Interviewer: The target is the Bola-like protein from Saccharomycetales.

Its sequence is: MWKIAIRRYTTLGLDPAEKHIYDKLQKALDPKSLFVKDVSGGCGSMYAINIESKAFNGINVVKQHRLVNSILKDEISKWHGLQLVTKPVKD

The starting minibinder is: QKHFYKLEEGPFDPNNPKKSAKKLIKRVIKKYPFLKKSKIEKEIDKIPPNNVPQSYQIKIKLDDGKEYIIIFLPDKNGKGRVYLEQLN

Predicted structure:
Amino acid sequence: MWKIAIRRYTTLGLDPAEKHIYDKLQKALDPKSLFVKDVSGGCGSMYAINIESKAFNGINVVKQHRLVNSILKDEISKWHGLQLVTKPVKD
Amino acid sequence: QKHFYKLEEGPFDPNNPKKSAKKLIKRVIKKYPFLKKSKIEKEIDKIPPNNVPQSYQIKIKLDDGKEYIIIFLPDKNGKGRVYLEQLN
């Protein structure tokens, strides 16, 4: 049983902390595309996030980044840093 | 008024983000000496090479327990802006 769960986790390519961040952003912003990666060598202290969502339409990039930061407030308080890309969805 | 401030802007070369961020921080620290230069530079050194996000955000905890995010936001015109957000 645990072999199957471990294999499925590995197949997704996200560790548990990355999956937590991914799921939280997926629920909050319903993104068209979303990329989450721990860039601290597995320490869970710095993340790169690229996110494309209609929630960013009509607001400037500073406001887009503040929106992401507000959603991840508790997580960011535990990190050393964040590298962020946000994109509105073009029609 | 809710703990989010624009601190500075100046030249930012997207091909040299660590060097650019360190130059901007020298100007920020002259205006806001309560920010600890060595702690900020240590976090800048962790920026991965060849990665150019829209923002670099680093968390700093000062000796009095106050925590901040410093946000570097390069633009396409060779400029960068620096913001500060207080967490607590």
């Amino acid at each position: 049983m645990w072999k199957i769960a471990i294999r499925r986790y590995t197949t997704l390519g996200l560790d548990p902390a990355e999956k937590h961040i991914y799921d939280k952003l997926q629920k909050a912003l319903d993104p068209k595309s979303l990329f989450v990666k721990d860039v601290s060598g597995g320490c869970g202290s710095m993340y790169a996030i690229n996110i494309e969502s209609k929630a960013f339409n009509g607001i400037n990039v500073v406001k887009q980044h503040r929106l992401v930061n507000s959603i991840l407030k508790d997580e960011i308080s535990k990190w050393h840093g964040l590298q962020l890309v946000t994109k509105p969805v073009k029609d | 008024q809710k703990h989010f401030y624009k601190l500075e802007e100046g030249p930012f070369d997207p091909n040299n983000p660590k060097k650019s961020a360190k130059k901007l921080i020298k100007r920020v620290i002259k205006k806001y000496p309560f920010l600890k230069k060595s702690k900020i530079e240590k976090e800048i050194d962790k920026i991965p090479p060849n990665n150019v996000p829209q923002s670099y955000q680093i968390k700093i905890k000062l000796d009095d327990g106050k925590e901040y995010i410093i946000i570097f936001l390069p633009d396409k015109n060779g400029k960068g802006r620096v913001y500060l957000e207080q967490l607590n």

All structures and binding outcomes here are computed predictions, not measurements.

What does the binder replacement Gln57His do to binding strength?

Designer: Predicted binding strength decreases. Gln57, in the binder's second strand, hydrogen-bonds to target Asn69, and both rests against target Leu82 and pairs with its backbone. The histidine mutant has no reliable modelled pose, so its contacts are unknown.

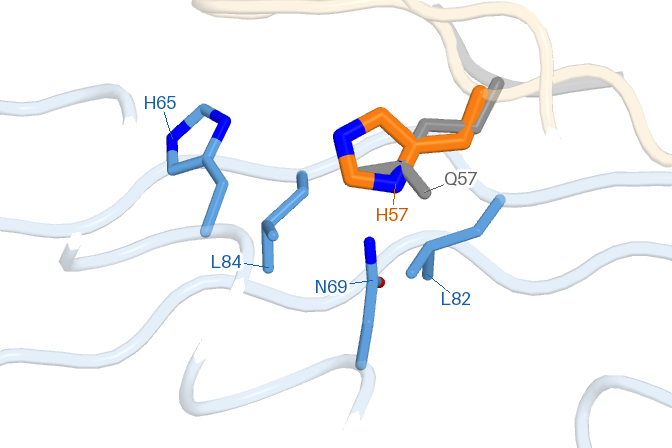
Gln57His is shown near target His65, Asn69, Leu82 and Leu84, with the old side chain gray, the new one orange and target residues blue. Only one of the repeated predictions is pictured each time, with dashes for its possible hydrogen bonds; the discussion ignores those that don't recur across predictions.

Interviewer: Would the binder bind better or worse after Gln57Leu?

Designer: Worse, by prediction. Leucine keeps both interactions with target Leu82, but its hydrocarbon side chain cannot hydrogen-bond to target Asn69. Binder Ile69 also loses contact with target Ile76.

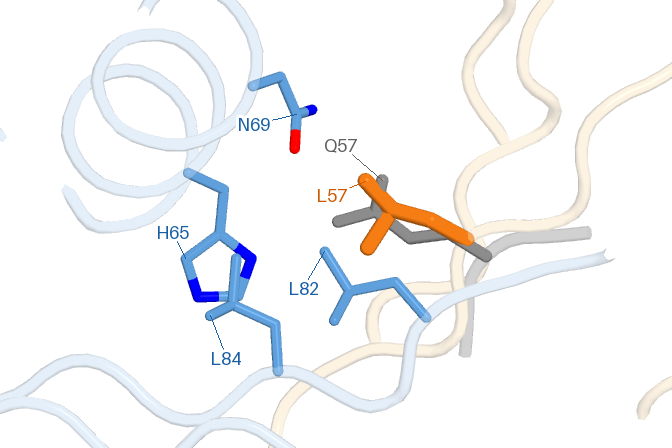
Gln57Leu is shown with target His65, Asn69, Leu82 and Leu84.

Interviewer: Does a mutant with Phe4Leu and Ser55Ile bind more tightly than the starting design?

Designer: No, predicted binding is far weaker. Phe4, in the first strand, lies against target Val62 and Arg66. Ser55, in the second, hydrogen-bonds to target His65 and pairs with the backbone of target Leu84. The mutant cannot be placed with confidence, and either replacement could be responsible.

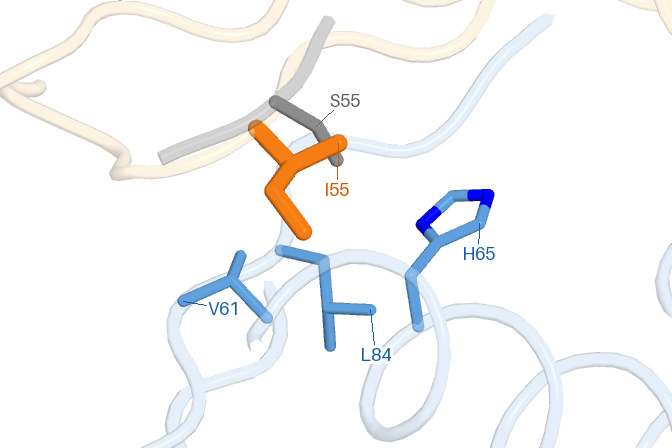
Ser55Ile is shown with target Val61, His65 and Leu84.

Interviewer: Will Tyr83Asn let the binder engage the target more strongly?

Designer: No, less strongly in the model. Tyr83, in the fourth strand, covers Val62 on a target helix, which the small, polar asparagine hardly reaches. Other contacts rearrange: binder Glu85 gains a salt bridge to target Arg66, but binder Phe4 also leaves Val62. Losing that hydrophobic cover may outweigh the gains.

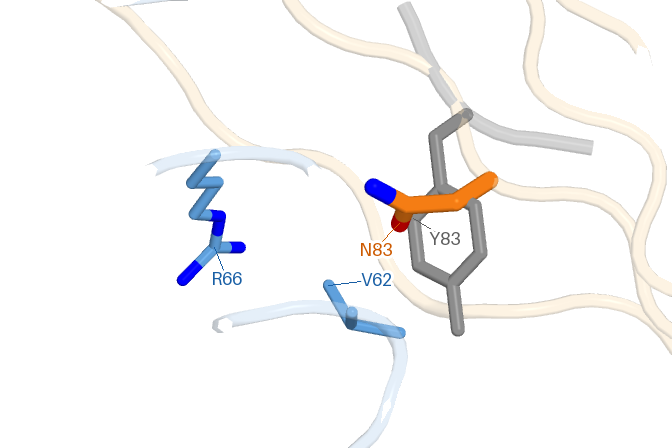
Tyr83Asn is shown with target Val62 and Arg66.

Interviewer: Judge the Ile71Gln mutant: does binding drop?

Designer: Yes, it is predicted to drop. Ile71, in the third strand, only grazes target Asn69. Glutamine adds a hydrogen bond to target His65, and binder Glu43 gains one to target His80, so the contacts don't explain the decline.

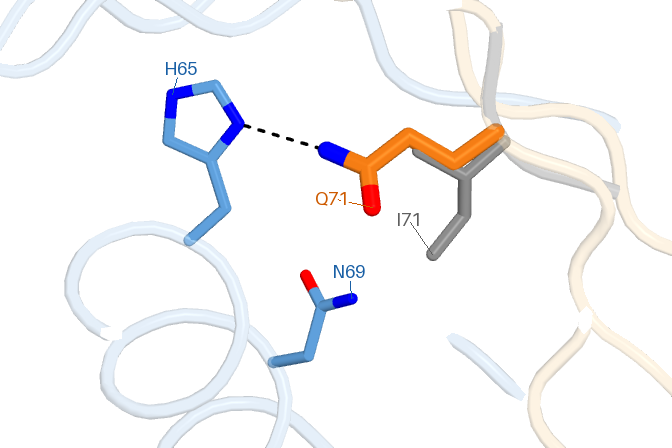
Ile71Gln is shown with target His65 and Asn69.

Interviewer: Would you expect Gln57Ala to destabilise the complex?

Designer: Yes, the modelled complex is likely destabilised. Like leucine, alanine keeps the contacts with target Leu82 but gives up the hydrogen bond to target Asn69. With histidine also faring worse, I infer that glutamine's amide and reach both matter.

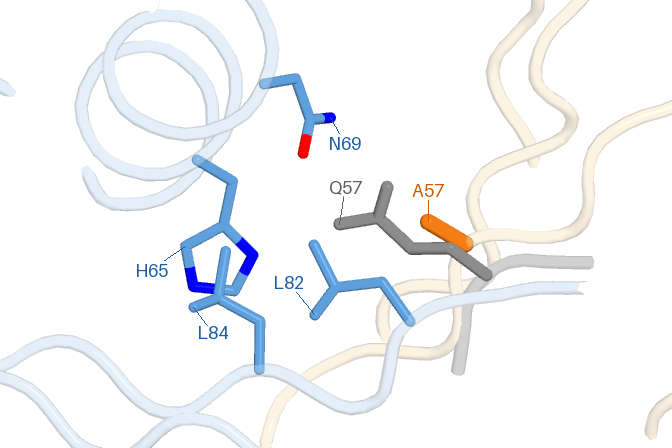
Gln57Ala is shown with target His65, Asn69, Leu82 and Leu84.

Interviewer: What is the impact of Lys59His?

Designer: Predicted binding strength is essentially unaffected, so the starting design remains the best so far. Lys59, in the second strand, hydrogen-bonds to the target backbone at Ser77 and lies against Trp79 and His80. Histidine keeps that bond and adds one to the Trp79 backbone, while its packing shifts from Trp79 to Ser77, apparently an even trade.

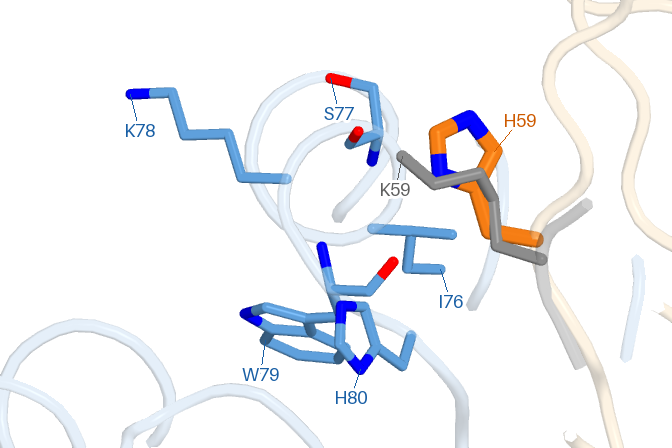
Lys59His is shown with target Ile76, Ser77, Lys78, Trp79 and His80.

Interviewer: Is binding better or worse with Pro53Val and Ser55Phe together?

Designer: Far worse, the prediction says. Pro53, in a binder loop, leans on target Gln83, and Ser55 bonds to target His65. No dependable pose emerges for the mutant. A bulky ring may crowd the serine's site, but losing the rigid proline could also hurt.

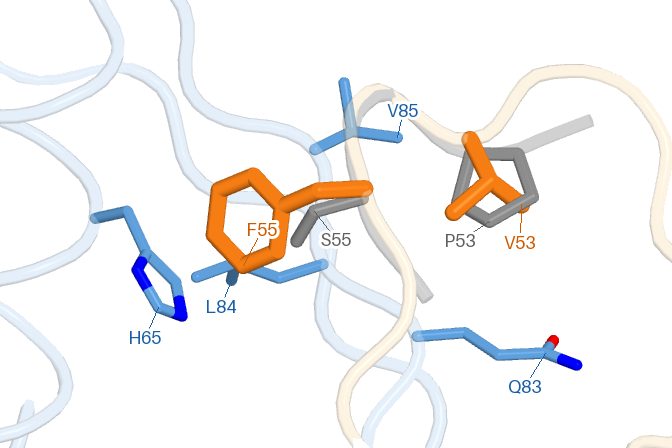
Ser55Phe and Pro53Val are shown with target His65, Gln83, Leu84 and Val85.

Interviewer: Does the Leu87Thr mutant bind more tightly than the best design so far?

Designer: No, computed binding is weaker. Leu87, near the binder's end, just brushes target Ser77, and threonine makes no lasting contact. The effect may be indirect, since binder Lys59 loses its packing against target Trp79 and His80, and binder Ile69 leaves target Ile76.

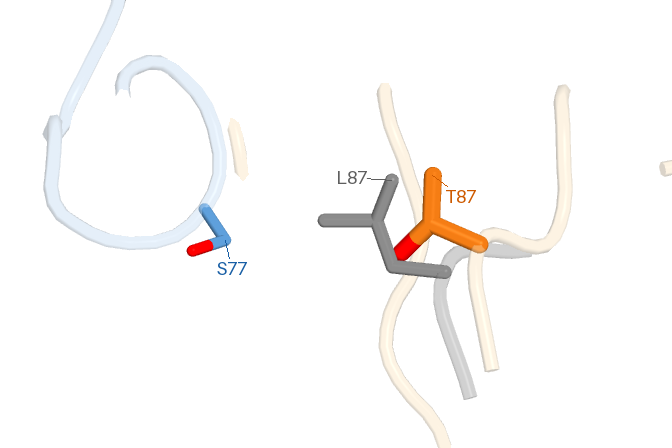
Leu87Thr is shown with target Ser77.

Interviewer: Will Glu67Arg make the binder engage more strongly?

Designer: No, less strongly, as modelled. Either side chain at this third-strand position only skims target Ser77. However, binder Lys59 and Ile69 come away from target Trp79 and Ile76 respectively, so the charge reversal may disturb its neighbours.

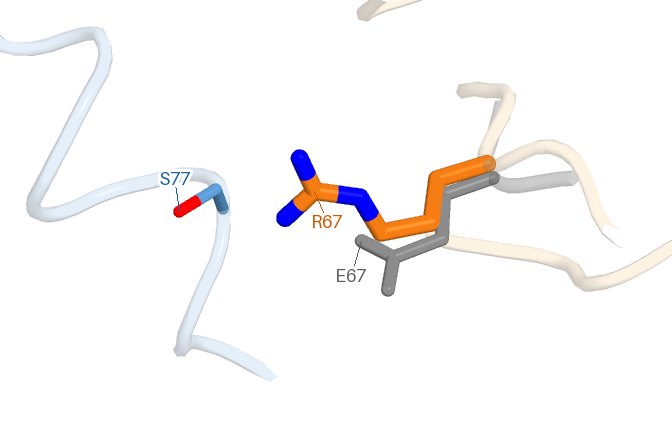
Glu67Arg is shown with target Ser77.

Interviewer: Judge Lys59Phe: does binding drop?

Designer: No, predicted binding climbs, and this becomes the best design so far. Phenylalanine gives up the hydrogen bond to target Ser77 but keeps the backbone pairing with His80, and nestles among target Ile76, Trp79, His80, Gly81 and Leu82. This largely nonpolar patch seems to suit a hydrophobic ring better than lysine or histidine. Binder Ile69 also gains contact with target Asn69, and binder Glu85 forms a salt bridge with target Arg66.

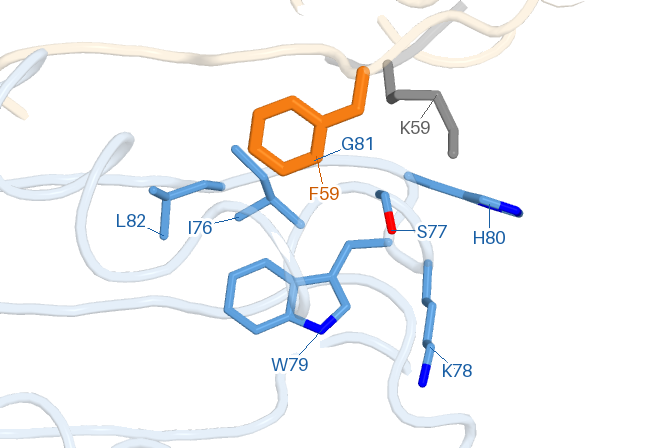
Lys59Phe is shown with the target stretch from Ile76 to Leu82.

Interviewer: With Phe59 in place, is binding better or worse after Asn51Gly?

Designer: Better, by prediction, so it is carried forward. This loop asparagine bonds to target Gln83 in the starting design, but by now has no stable target contact, and neither does glycine. Binder Glu43 also loses its packing against target His80. Glycine might relax the loop, but the contacts offer no explanation.

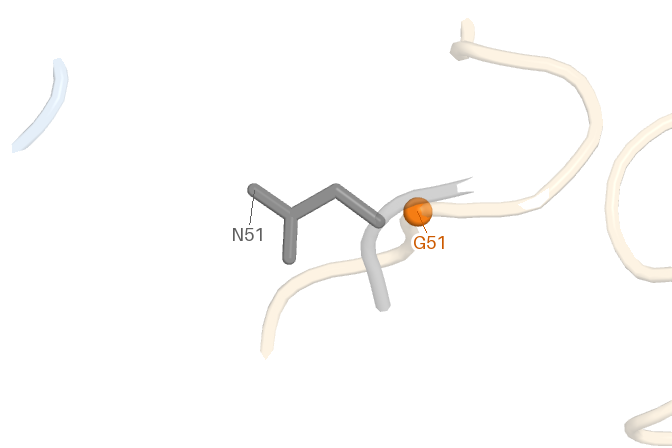
Asn51Gly is shown with no target residue close enough to draw.

Interviewer: Does adding Glu43Arg give tighter binding?

Designer: Yes, modelled binding is tighter, and the replacement stays. Glu43, in the binder's second helix, scarcely meets target Met46 and His80. Arginine lies against His80 and hydrogen-bonds to it, probably thanks to its longer reach. Elsewhere, binder Pro48 gains contact with target Val39, while binder Gln54 loses contact with target Val61.

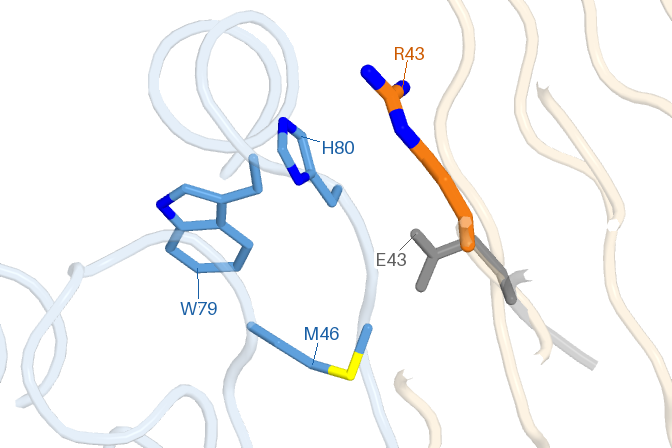
Glu43Arg is shown with target Met46, Trp79 and His80.

Interviewer: Will Ile47Tyr with Gln54Met strengthen engagement?

Designer: No, the binder is predicted to engage far less strongly. Gln54, in the second strand, hydrogen-bonds to target His65 and Thr86 and pairs with the backbone of target Leu84. Methionine loses all those bonds and merely rests on target Gln83 and Val85. In the loop, tyrosine loses Ile47's faint contacts with target Met46 and Gln83. I suspect the lost polar network, though neither replacement is tested alone.

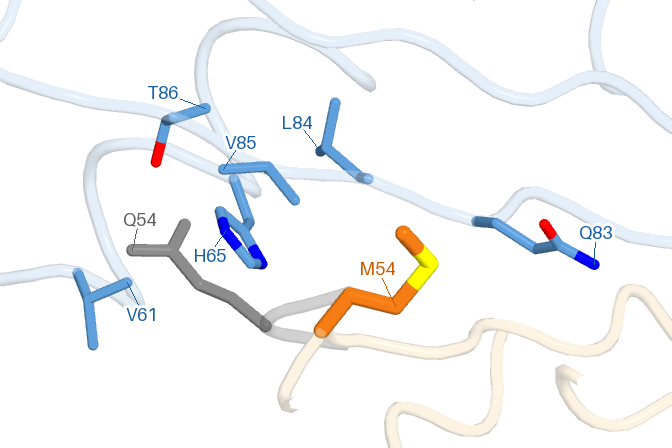
Gln54Met is shown with target Val61, His65, Gln83, Leu84, Val85 and Thr86.

Interviewer: Judge Ile58Pro: does binding drop?

Designer: Yes, it drops steeply in the prediction. Both residues make only glancing contact with target His80 and Gly81, so the contacts don't account for it. Proline lacks a backbone amide hydrogen and may distort the second strand, which pairs with the target.

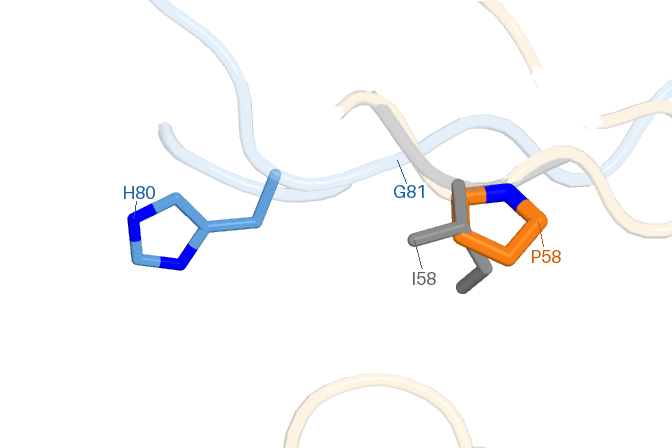
Ile58Pro is shown with target His80 and Gly81.

Interviewer: Would you expect Leu73Pro to destabilise the complex?

Designer: Yes, I expect a large destabilisation. Leu73, in the third strand, sits against target Val61, and proline loses that contact. Binder Phe4, Pro48 and Ile69 also part from target Val62, Val39 and Ile76 respectively, suggesting that a proline in the sheet disturbs the wider interface.

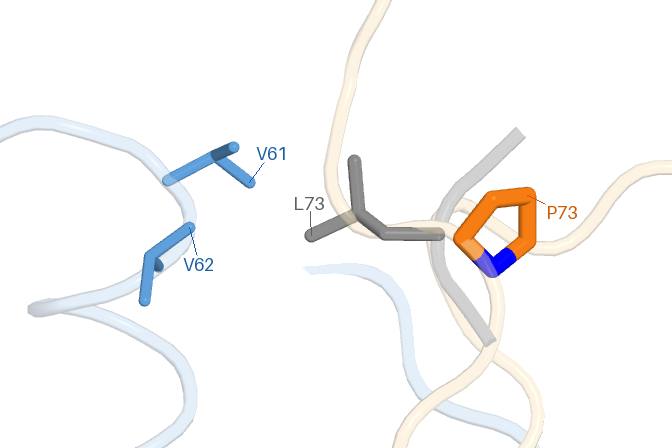
Leu73Pro is shown with target Val61 and Val62.

Interviewer: What is the impact of Lys46Glu together with Ile58Val?

Designer: Predicted binding strength increases, and both are kept. Lys46, in the second helix, hardly reaches target Met46 and His80, whereas glutamate presses against His80 and hydrogen-bonds to it. Valine suits a strand and, like isoleucine, only grazes target His80 and Gly81. The new bond is a plausible cause, but the two effects cannot be separated.

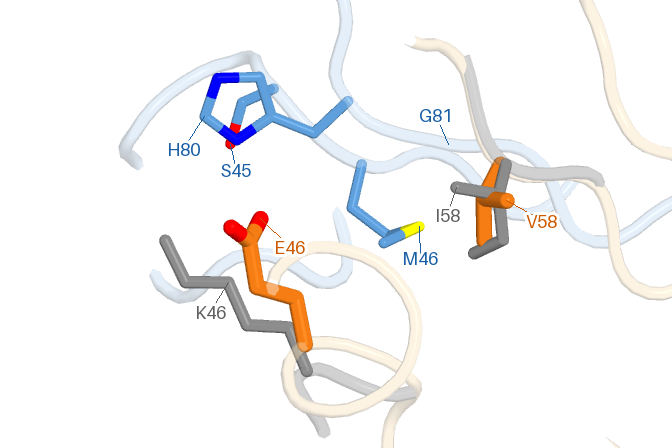
Lys46Glu and Ile58Val are shown with target Ser45, Met46, His80 and Gly81.

Interviewer: Would binding be better or worse after Glu46Arg and Ser55Gln?

Designer: Far worse, according to the model. This removes the glutamate that bonds to target His80 and the serine that bonds to target His65. Without a trustworthy pose, I cannot say what the new side chains do.

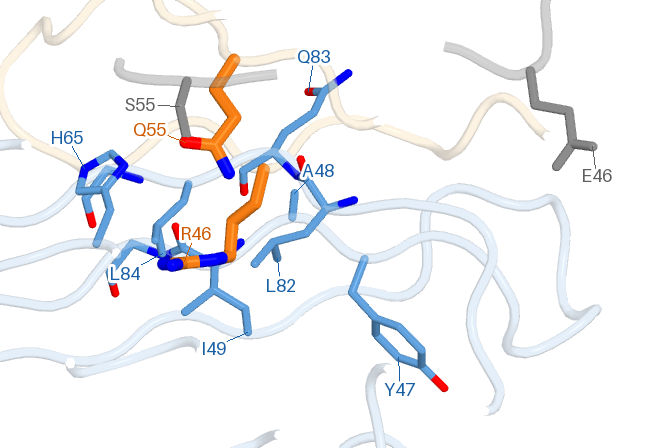
Ser55Gln and Glu46Arg are laid onto the earlier design's pose, with target residues including Tyr47, His65, Leu82 and Leu84.

Interviewer: Does Ile47Thr with Ser55Gln bind more tightly than the best design so far?

Designer: No, predicted binding is far weaker, and the pose is again uncertain. Ile47 has only marginal contact with target Met46 and Gln83, whereas Ser55 sits within the strand pairing. Every mutant enlarging Ser55 fares badly, even with polar glutamine, which suggests limited room, although each carries another replacement.

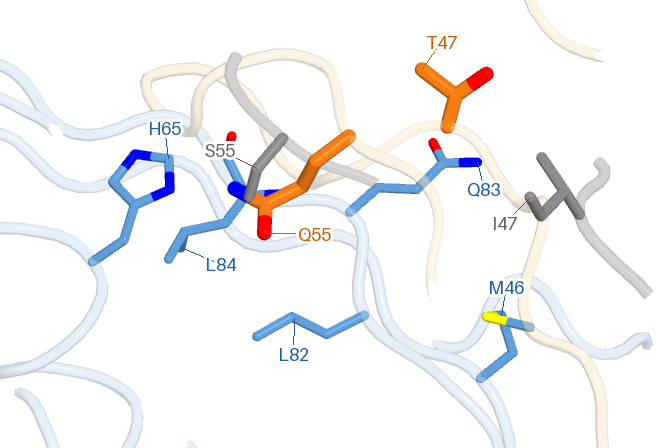
Ser55Gln and Ile47Thr are laid onto the earlier design's pose, with target Met46, His65, Leu82, Gln83 and Leu84.

Interviewer: Which design is best overall?

Designer: The one combining Lys59Phe, Asn51Gly, Glu43Arg, Lys46Glu and Ile58Val. It is predicted to bind far better than the start, with a confidently modelled interface.

Its sequence is: QKHFYKLEEGPFDPNNPKKSAKKLIKRVIKKYPFLKKSKIEKRIDEIPPNGVPQSYQVFIKLDDGKEYIIIFLPDKNGKGRVYLEQLN

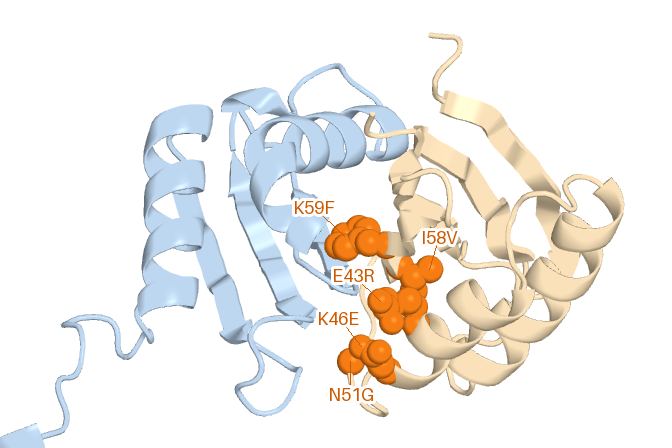
The whole final complex is shown with the target pale blue, the binder pale orange and side chains that differ from the start as orange spheres.

Interviewer: What does this target want from a binder?

Designer: The predictions favor a strand that pairs with the target backbone at His80, Leu82 and Leu84. Along it, they favor polar side chains facing polar partners: binder Gln54 for target His65 and Thr86, a small Ser55 for His65, and Gln57 for Asn69. Binder position 59 does best with a hydrophobic ring among target Ile76, Trp79 and Leu82.

Around that strand, they favor hydrophobic cover from binder Phe4 and Tyr83 on target Val62, Leu73 on target Val61, and Ile69 on target Ile76. Binder Arg43 and Glu46 both reach target His80 despite opposite charges, so fit may matter more than charge there, and glycine is preferred at loop position 51.

They argue against putting prolines in the binder's strands, stripping the amide from Gln57 and, less certainly, replacing Gln54 or enlarging Ser55. Even binder Glu67, Ile71 and Leu87 deserve caution, since a residue with little target contact is not necessarily free to change.